# Mutating an antibody Fv against a DUF1687-domain protein

The surface this antibody covers lies on a DUF1687-domain-containing protein from Sordariaceae. It centres on a helix that mixes hydrophobic and basic side chains, with a loop leading into it and a partly acidic stretch alongside.

Target sequence: MFKFLQPKVLDTITLFHKASNPASIRIATLLKQAAGSGAAVSDNAPAKKSDFELNITEEAPTTEQLRTMLDYVGKTGISSIISNAQNETEALKKFKENGDNLNRPIVVDWNNGKVFTGDNESAILKLLEDLPKKN

Starting Fv: VH: EVQLVQSGAEVKKPGESLKISCKGSGYTFTNYFIGWVRQMPGKGLEWMGMIAPPVSETYYSEKFKVQVTISADKSISTAYLQWSSLKASDTAMYYCARSKYIGPGGADYWGQGTLVTVSS VL: DIVMTQTPLSLSVTPGQPASISCRSSQSVVSINGTNYLHWYLQKPGQSPQLLIYEASNRASGVPDRFSGSGSGTDFTLKISRVEAEDVGVYYCMQTLELPETFGQGTKVEIK

In silico complex, binder last:
């Protein structure tokens, strides 16, 4: 996968967003603040930006992205991504039948193989603390 | 002490513009959403929309999104609700309230309300 | 939109007696993680709403023990174990799972 020693490669964080969901909006706001998006409009923005690429999307993951996410969470985490799925094969099938089964919000740290589902406050705060910083 | 202090009552005519304010103090303004809630005379509460001040992003109830503009000036810890052209049906009490970014918690502090009366 | 329905719409209670208010949502307001995005507010006469219960069952800071919330999914209950004169007003449930956030119609509680 990615090597941590590769110079100047930015980590990528993806939020699979649900714009009608206040928890998803809260997570999007925190991630944008950490990335420096809208930093010019925040009192805390000029202090320091995290050095990562943020992708906030309401589009469905690709099949390969979904497989990667399911690998990251392991067997016990699959149902948090796709409701009522007990394994990867079932999750992929349910997703192809109905993409609304995707349990947004989902935050994916592709570089460190981490997936966060729902409004898991402590996990999101930890992710934000561990993000690469400029300088 | 956390406070949300709203601008005073307004008496307006149909077609006039209006901008009411909600000033936060005693907390870090940019750590909270500011929401706006309407209460028509003798009626219940209706959520109108909210703003995330650090990113200046707004979210509206469909019922209100073309009728009002929500904004904020974080340099003075103030959120605004604005009409370009008032109608008699806009007569109501308007509250602002803050809510946390982190966690599903409710709005924990509310402004005192601004009564807007629009008479034809 | 998620419709929130409260019952009863009005309640008259003898001081010291219990009161119970129901709130039902038109669809589930529980997240995949089991969190209920359901909150209770009290609006005393002439005052702004105040938060009583958040996430179905947690009392907000400064709220007396006589207030308790319960329920999950679509059915929620606010209970006042012993109603006091200061408890009069209109009680609202509110969901914050999906936009637009929505309130119930309100339940007016009076002392008889």
């Amino acid at each position: 996968m990615f090597k941590f020693l590769q110079p100047k490669v930015l980590d990528t964080i993806t939020l699979f967003h649900k714009a009608s969901n206040p928890a998803s909006i809260r997570i999007a706001t925190l991630l944008k603040q950490a990335a420096g998006s809208g930093a010019a409009v925040s009192d805390n923005a000029p202090a320091k930006k995290s050095d990562f690429e943020l992708n906030i999307t309401e589009e469905a993951p690709t099949t390969e992205q979904l497989r990667t996410m399911l690998d990251y969470v392991g067997k016990t985490g699959i149902s948090s991504i796709i409701s009522n799925a007990q394994n990867e094969t079932e999750a992929l099938k349910k997703f192809k039948e109905n993409g609304d089964n995707l349990n947004r919000p989902i935050v994916v740290d592709w570089n460190n193989g981490k997936v966060f589902t729902g409004d898991n406050e402590s996990a999101i705060l930890k992710l934000l603390e561990d993000l690469p910083k400029k300088n | 002490e956390v406070q949300l202090v709203q601008s005073g009552a307004e008496v307006k005519k149909p077609g006039e513009s209006l901008k009411i304010s909600c000033k936060g103090s005693g907390y870090t303004f940019t750590n909270y959403f500011i929401g706006w809630v309407r209460q028509m005379p003798g009626k219940g509460l209706e959520w109108m929309g909210m703003i995330a001040p650090p990113v200046s992003e707004t979210y509206y109830s469909e019922k209100f999104k073309v009728q009002v503009t929500i904004s904020a000036d974080k340099s003075i810890s103030t959120a605004y609700l604005q009409w370009s052209s008032l109608k008699a049906s806009d007569t109501a009490m308007y509250y602002c309230a803050r809510s946390k970014y982190i966690g599903p918690g409710g709005a924990d502090y509310w402004g005192q309300g601004t009564l807007v009366t629009v008479s034809s | 939109d998620i419709v929130m329905t409260q019952t009863p719409l009005s309640l008259s209670v003898t001081p010291g007696q219990p009161a119970s208010i129901s709130c039902r949502s038109s669809q589930s307001v529980v997240s995949i993680n089991g969190t209920n995005y359901l909150h209770w507010y009290l609006q005393k006469p002439g005052q702004s709403p105040q938060l009583l219960i958040y996430e179905a069952s947690n009392r907000a800071s400064g709220v007396p023990d006589r207030f308790s919330g319960s329920g999950s999914g679509t059915d929620f209950t606010l209970k006042i174990s012993r109603v006091e004169a200061e408890d009069v007003g209109v009680y609202y449930c509110m969901q914050t799972l999906e936009l637009p956030e929505t309130f119930g119609q309100g339940t007016k509680v009076e002392i008889k």

Residues are numbered sequentially along each chain, not by an antibody scheme. Every structure and binding outcome here is a prediction, with no experiment behind it. Each mutant is made from, and compared with, the best design so far, called the template.

## Heavy I102->Y

The verdict on heavy I102->Y is essentially unchanged predicted binding. In CDR-H3, isoleucine rests against target L30, E121 and L125. Tyrosine keeps only the contact with target E121, while heavy N31 picks up target S42 and D43. These gains may offset the losses, and the template keeps isoleucine.

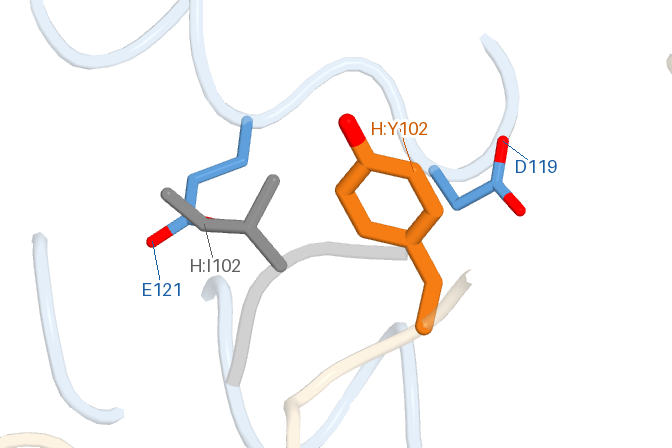
Heavy I102->Y near target D119 and E121, with the old binder laid onto the new pose, the old side chain gray, the new one orange and target residues blue. Dashes in these pictures mark polar contacts in a single prediction; only those that persist from model to model count as bonds in the text.

## Light E98->T

When it comes to light E98->T, modelled binding gets worse. This CDR-L3 glutamate forms a salt bridge with target K18. Threonine is shorter and uncharged, so loss of that pairing is a likely cause, although the mutant's placement is too uncertain to confirm it.

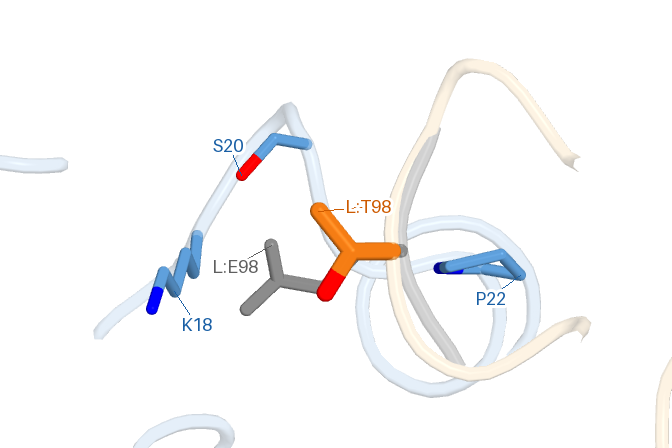
Light E98->T with target K18, S20 and P22.

## Heavy S56->I

The heavy S56->I mutant, set against the template, is predicted to be a roughly equivalent binder. Neither residue makes lasting contact with the target from this CDR-H2 position, so the added hydrophobic bulk apparently has nothing to bury itself against. Serine stays.

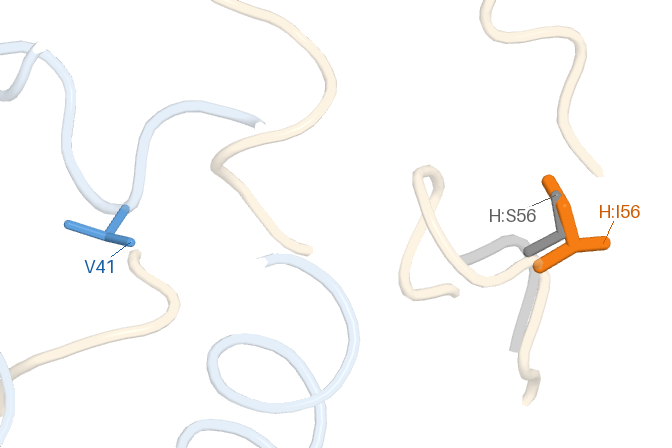
Heavy S56->I with target V41.

## Light T96->S

For light T96->S, the computed verdict is about the same binding. Threonine and serine both just graze target P22 from CDR-L3, which suggests that the methyl group distinguishing them contributes little. The mutation is not kept.

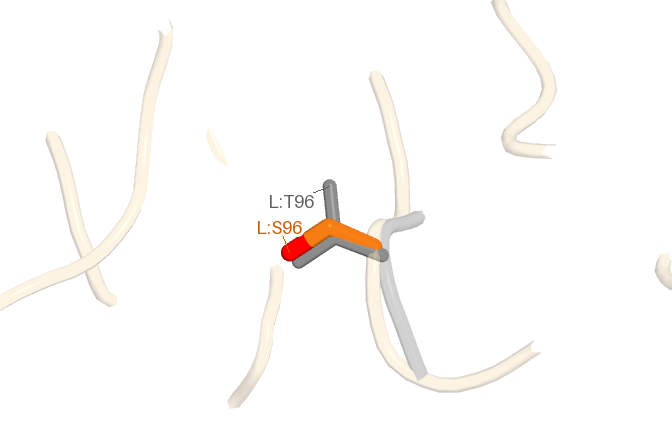
Light T96->S, with no target residue close enough to be drawn.

## Light E98->Y

With light E98->Y, predicted binding gets much worse. Tyrosine cannot reproduce the salt bridge to target K18, and no reliable arrangement of the complex emerges. A small and a large neutral residue have now both fallen short here, pointing to a role for the negative charge.

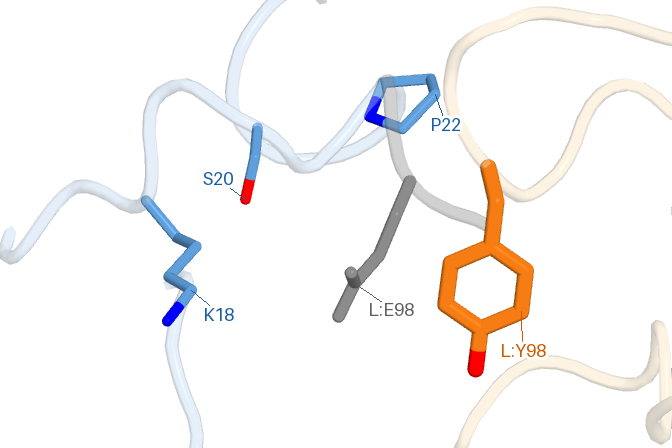
Light E98->Y with target K18, S20 and P22.

## Light L99->W

Compared with the template, light L99->W is expected to be a far weaker binder. This CDR-L3 leucine nestles among target S20, P22 and I25, and its backbone hydrogen-bonds to that of target S20. Tryptophan may be too bulky for the niche, but the mutant has no trustworthy pose in which to check this.

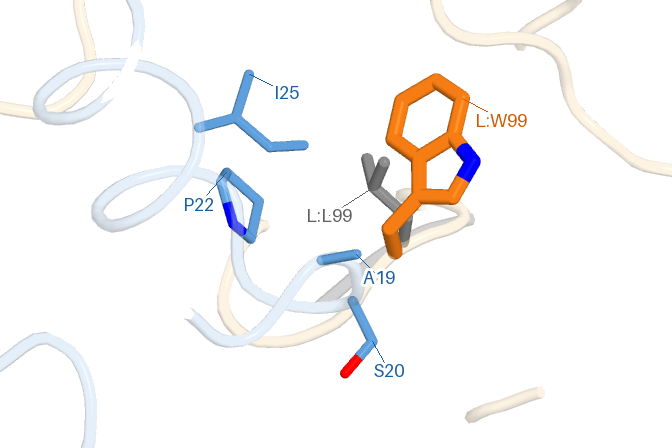
Light L99->W with target A19, S20, P22 and I25.

## Light I32->V

The prediction for light I32->V is little change in binding. Isoleucine in CDR-L1 leans on target N103, and valine holds that contact while adding target S80. Either branched hydrophobic residue seems to serve, and the extra contact brings no clear benefit. The starting design remains the template.

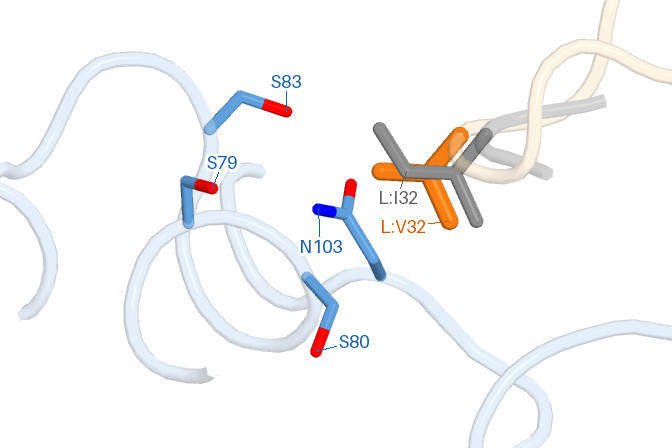
Light I32->V with target S79, S80, S83 and N103.

## Light T35->I

When it comes to light T35->I, modelled binding gets better. Threonine at this CDR-L1 position has no consistent partner on the target. Isoleucine lies against target D119, and light S31 gains a hydrogen bond to the same aspartate.

Even a charged residue has carbon atoms to pack against, and isoleucine may use these while steadying the loop for its polar neighbours. The mutation joins the template.

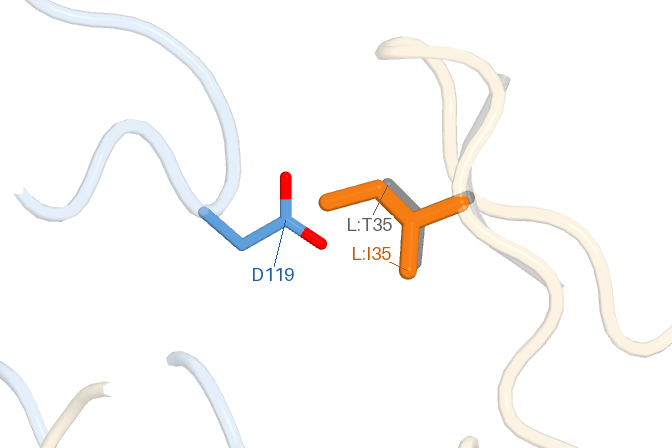
Light T35->I with target D119.

## Heavy Y101->I

Set against the updated template, heavy Y101->I is predicted to be a far stronger binder. The CDR-H3 tyrosine contacts target T29 and L30 and makes a backbone hydrogen bond to target R26. Of these, isoleucine retains only target T29. Heavy I102 also loses touch with target E121, as does light Y37 with target D119.

The contacts do not explain so large a gain. One possibility is that a compact aliphatic residue sits more easily against the helix than an aromatic ring does. The mutation is carried forward.

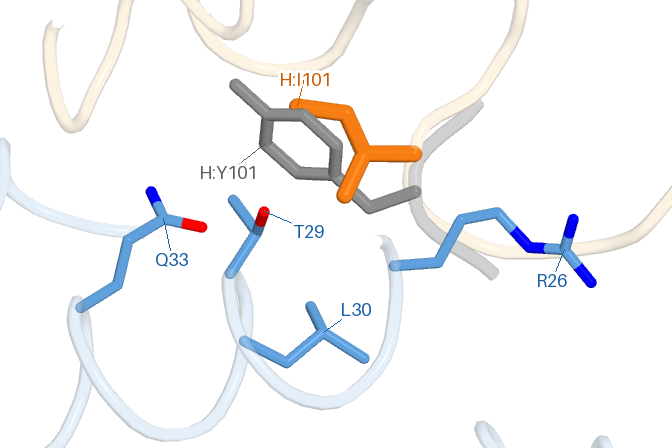
Heavy Y101->I with target R26, T29, L30 and Q33.

## Heavy V55->L

The verdict on heavy V55->L is reduced predicted binding. Valine in CDR-H2 touches both target T29 and K32, about a helical turn apart. Leucine keeps only target K32, though elsewhere light Y37 regains target D119. Valine branches closer to the backbone, which may fit this part of the helix better, and it stays in the template.

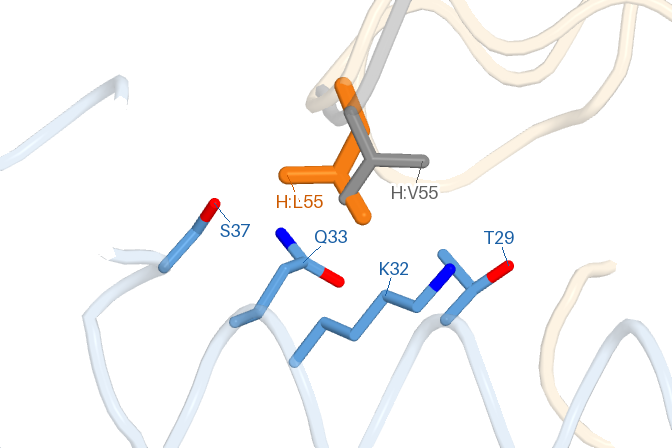
Heavy V55->L with target T29, K32, Q33 and S37.

## Light L99->V

With light L99->V, computed binding drops sharply. Valine preserves the backbone hydrogen bond to target S20 and the packing against target S20 and P22, but no longer reaches target I25. Light Y37 regains target D119, evidently without making up the difference. Leucine's extra length probably matters because it spans the target's loop and helix.

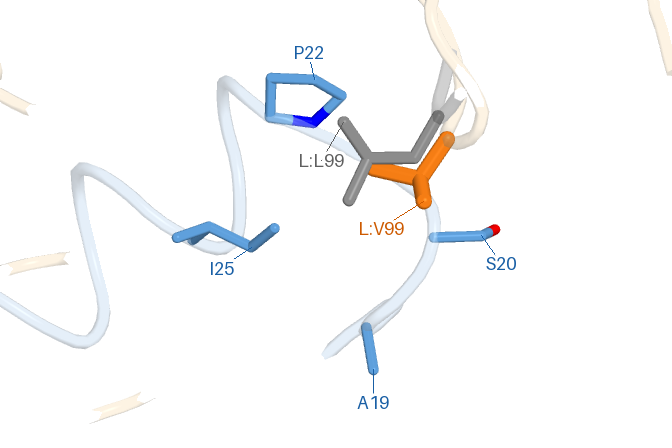
Light L99->V with target A19, S20, P22 and I25.

## Light L97->F

The light L97->F mutant is modelled as a stronger binder than the template. In the current template, this CDR-L3 leucine only brushes target S20, N21 and P22. With phenylalanine, the backbone hydrogen-bonds to target N21, as it does in the starting design, and light Y37 again meets target D119.

Since that bond comes from the backbone, the ring may help indirectly, by positioning the loop. This mutant becomes the template.

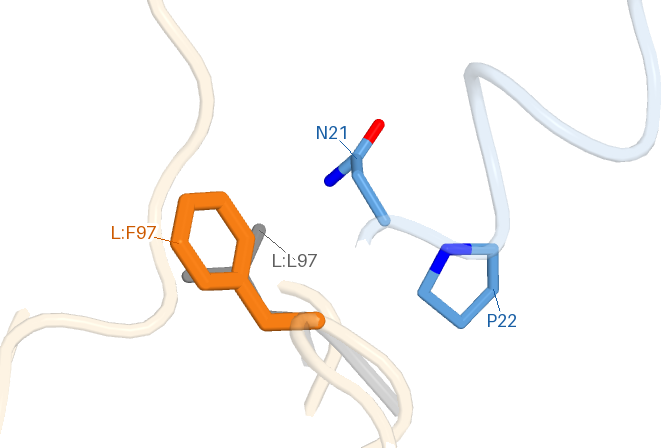
Light L97->F with target N21 and P22.

## Light L99->Y

For light L99->Y, the predicted verdict is reduced binding. Tyrosine maintains leucine's backbone hydrogen bond and its contacts with target S20, P22 and I25, but heavy M50 loses its hold on target I25. The ring may crowd a spot that both chains share. Together with the tryptophan and valine mutants, this suggests a site sized for leucine, which is retained.

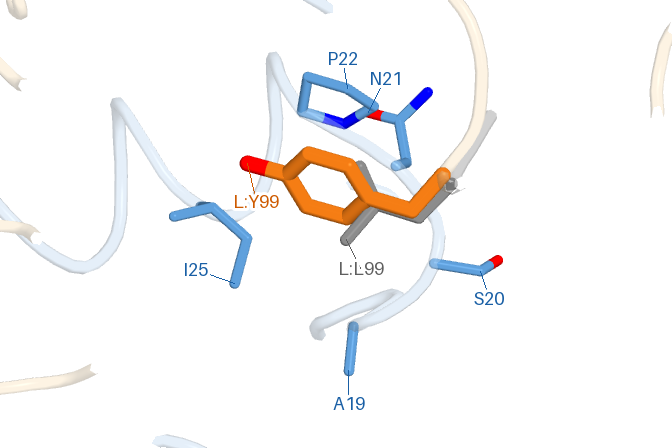
Light L99->Y with target A19, S20, N21, P22 and I25.

## Heavy T28->L

As for heavy T28->L, expected binding stays about where it was. Threonine in CDR-H1 makes no stable contact, whereas leucine skims target D43, N44 and A45, and heavy N31 gains a hydrogen bond to the backbone of target S42. Such contacts at the rim appear to add little, and the template is unchanged.

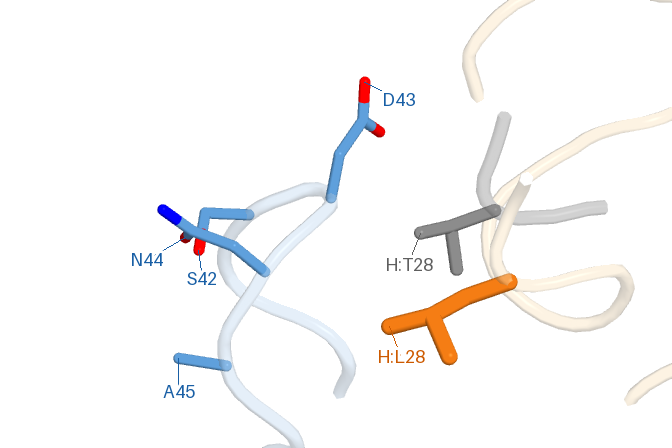
Heavy T28->L with target S42, D43, N44 and A45.

## Light S31->D

Next to the template, light S31->D is a comparable binder in the prediction. Serine in CDR-L1 hydrogen-bonds to target D119, while aspartate makes only glancing contact, as might be expected between like charges.

Light N33 also loses its packing against target D119, and light Y37 its hydrogen bond to target R26. In exchange, light Y37 meets target A23 and light E101 meets target P22. The rearrangement may roughly balance out, and serine is kept.

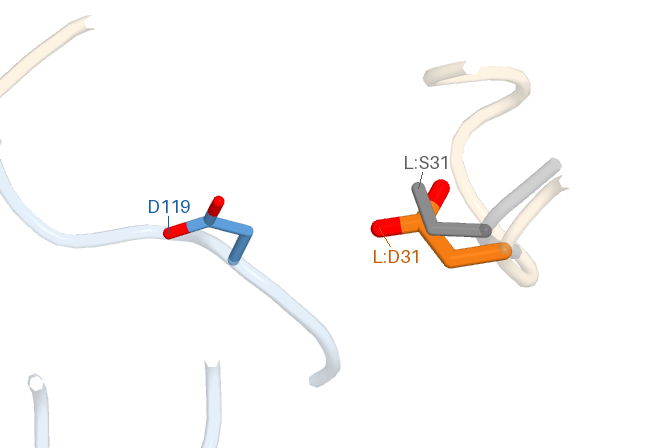
Light S31->D with target D119.

## Heavy E57->Y

The verdict on heavy E57->Y is greatly reduced predicted binding. This CDR-H2 glutamate lies along target K32 and forms a salt bridge with it. Tyrosine instead contacts target I25, which heavy Y59 ceases to touch, and light N33 loses its packing against target D119.

Heavy N31 and I102 gain contacts with target V41, and heavy N31 hydrogen-bonds to target D43, but these do not compensate. The lost charge pair and the disturbance around target I25 probably both contribute. Glutamate stays.

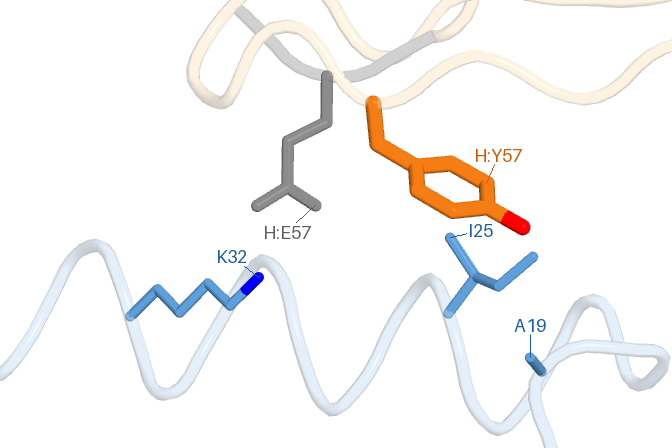
Heavy E57->Y with target A19, I25 and K32.

## Light T35->I/heavy Y101->I/light L97->F

The best design overall carries light T35->I/heavy Y101->I/light L97->F. It is predicted to bind far better than the start, and its interface is modelled with confidence.

Final Fv: VH: EVQLVQSGAEVKKPGESLKISCKGSGYTFTNYFIGWVRQMPGKGLEWMGMIAPPVSETYYSEKFKVQVTISADKSISTAYLQWSSLKASDTAMYYCARSKIIGPGGADYWGQGTLVTVSS VL: DIVMTQTPLSLSVTPGQPASISCRSSQSVVSINGINYLHWYLQKPGQSPQLLIYEASNRASGVPDRFSGSGSGTDFTLKISRVEAEDVGVYYCMQTFELPETFGQGTKVEIK

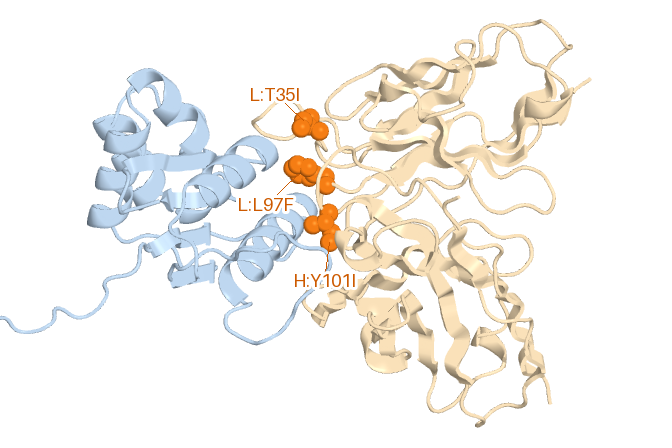
The whole final complex, with the target pale blue, the binder pale orange and the side chains that differ from the start as orange spheres.

## What this target wants from a binder

Along the target helix, the predictions favor hydrophobic side chains of closely matched shape. Heavy F33, M50 and Y59 join light L99 around target I25. Heavy V55 spans target T29 and K32, and isoleucines at heavy 101 and 102 cover target T29, L30 and L125. Isoleucine is strongly preferred to tyrosine at heavy 101, whereas heavy 102 accepts either.

Near target D119, the predictions favor isoleucine at light 35, amid hydrogen bonds from light S31, N33 and Y37, though the serine is replaceable. At target S20 and N21, they favor backbone hydrogen bonds from CDR-L3, with leucine at light 99 and phenylalanine at light 97.

They also favor glutamate at heavy 57, opposite target K32, and at light 98. The latter's role is less certain, since its salt bridge to target K18 appears in the starting model but not among the final contacts.

The changes to avoid are neutral replacements for those glutamates, a shorter or aromatic residue at light 99, and leucine at heavy 55. The mutations tried at heavy 28 and 56 and at light 32 and 96 make little difference to predicted binding.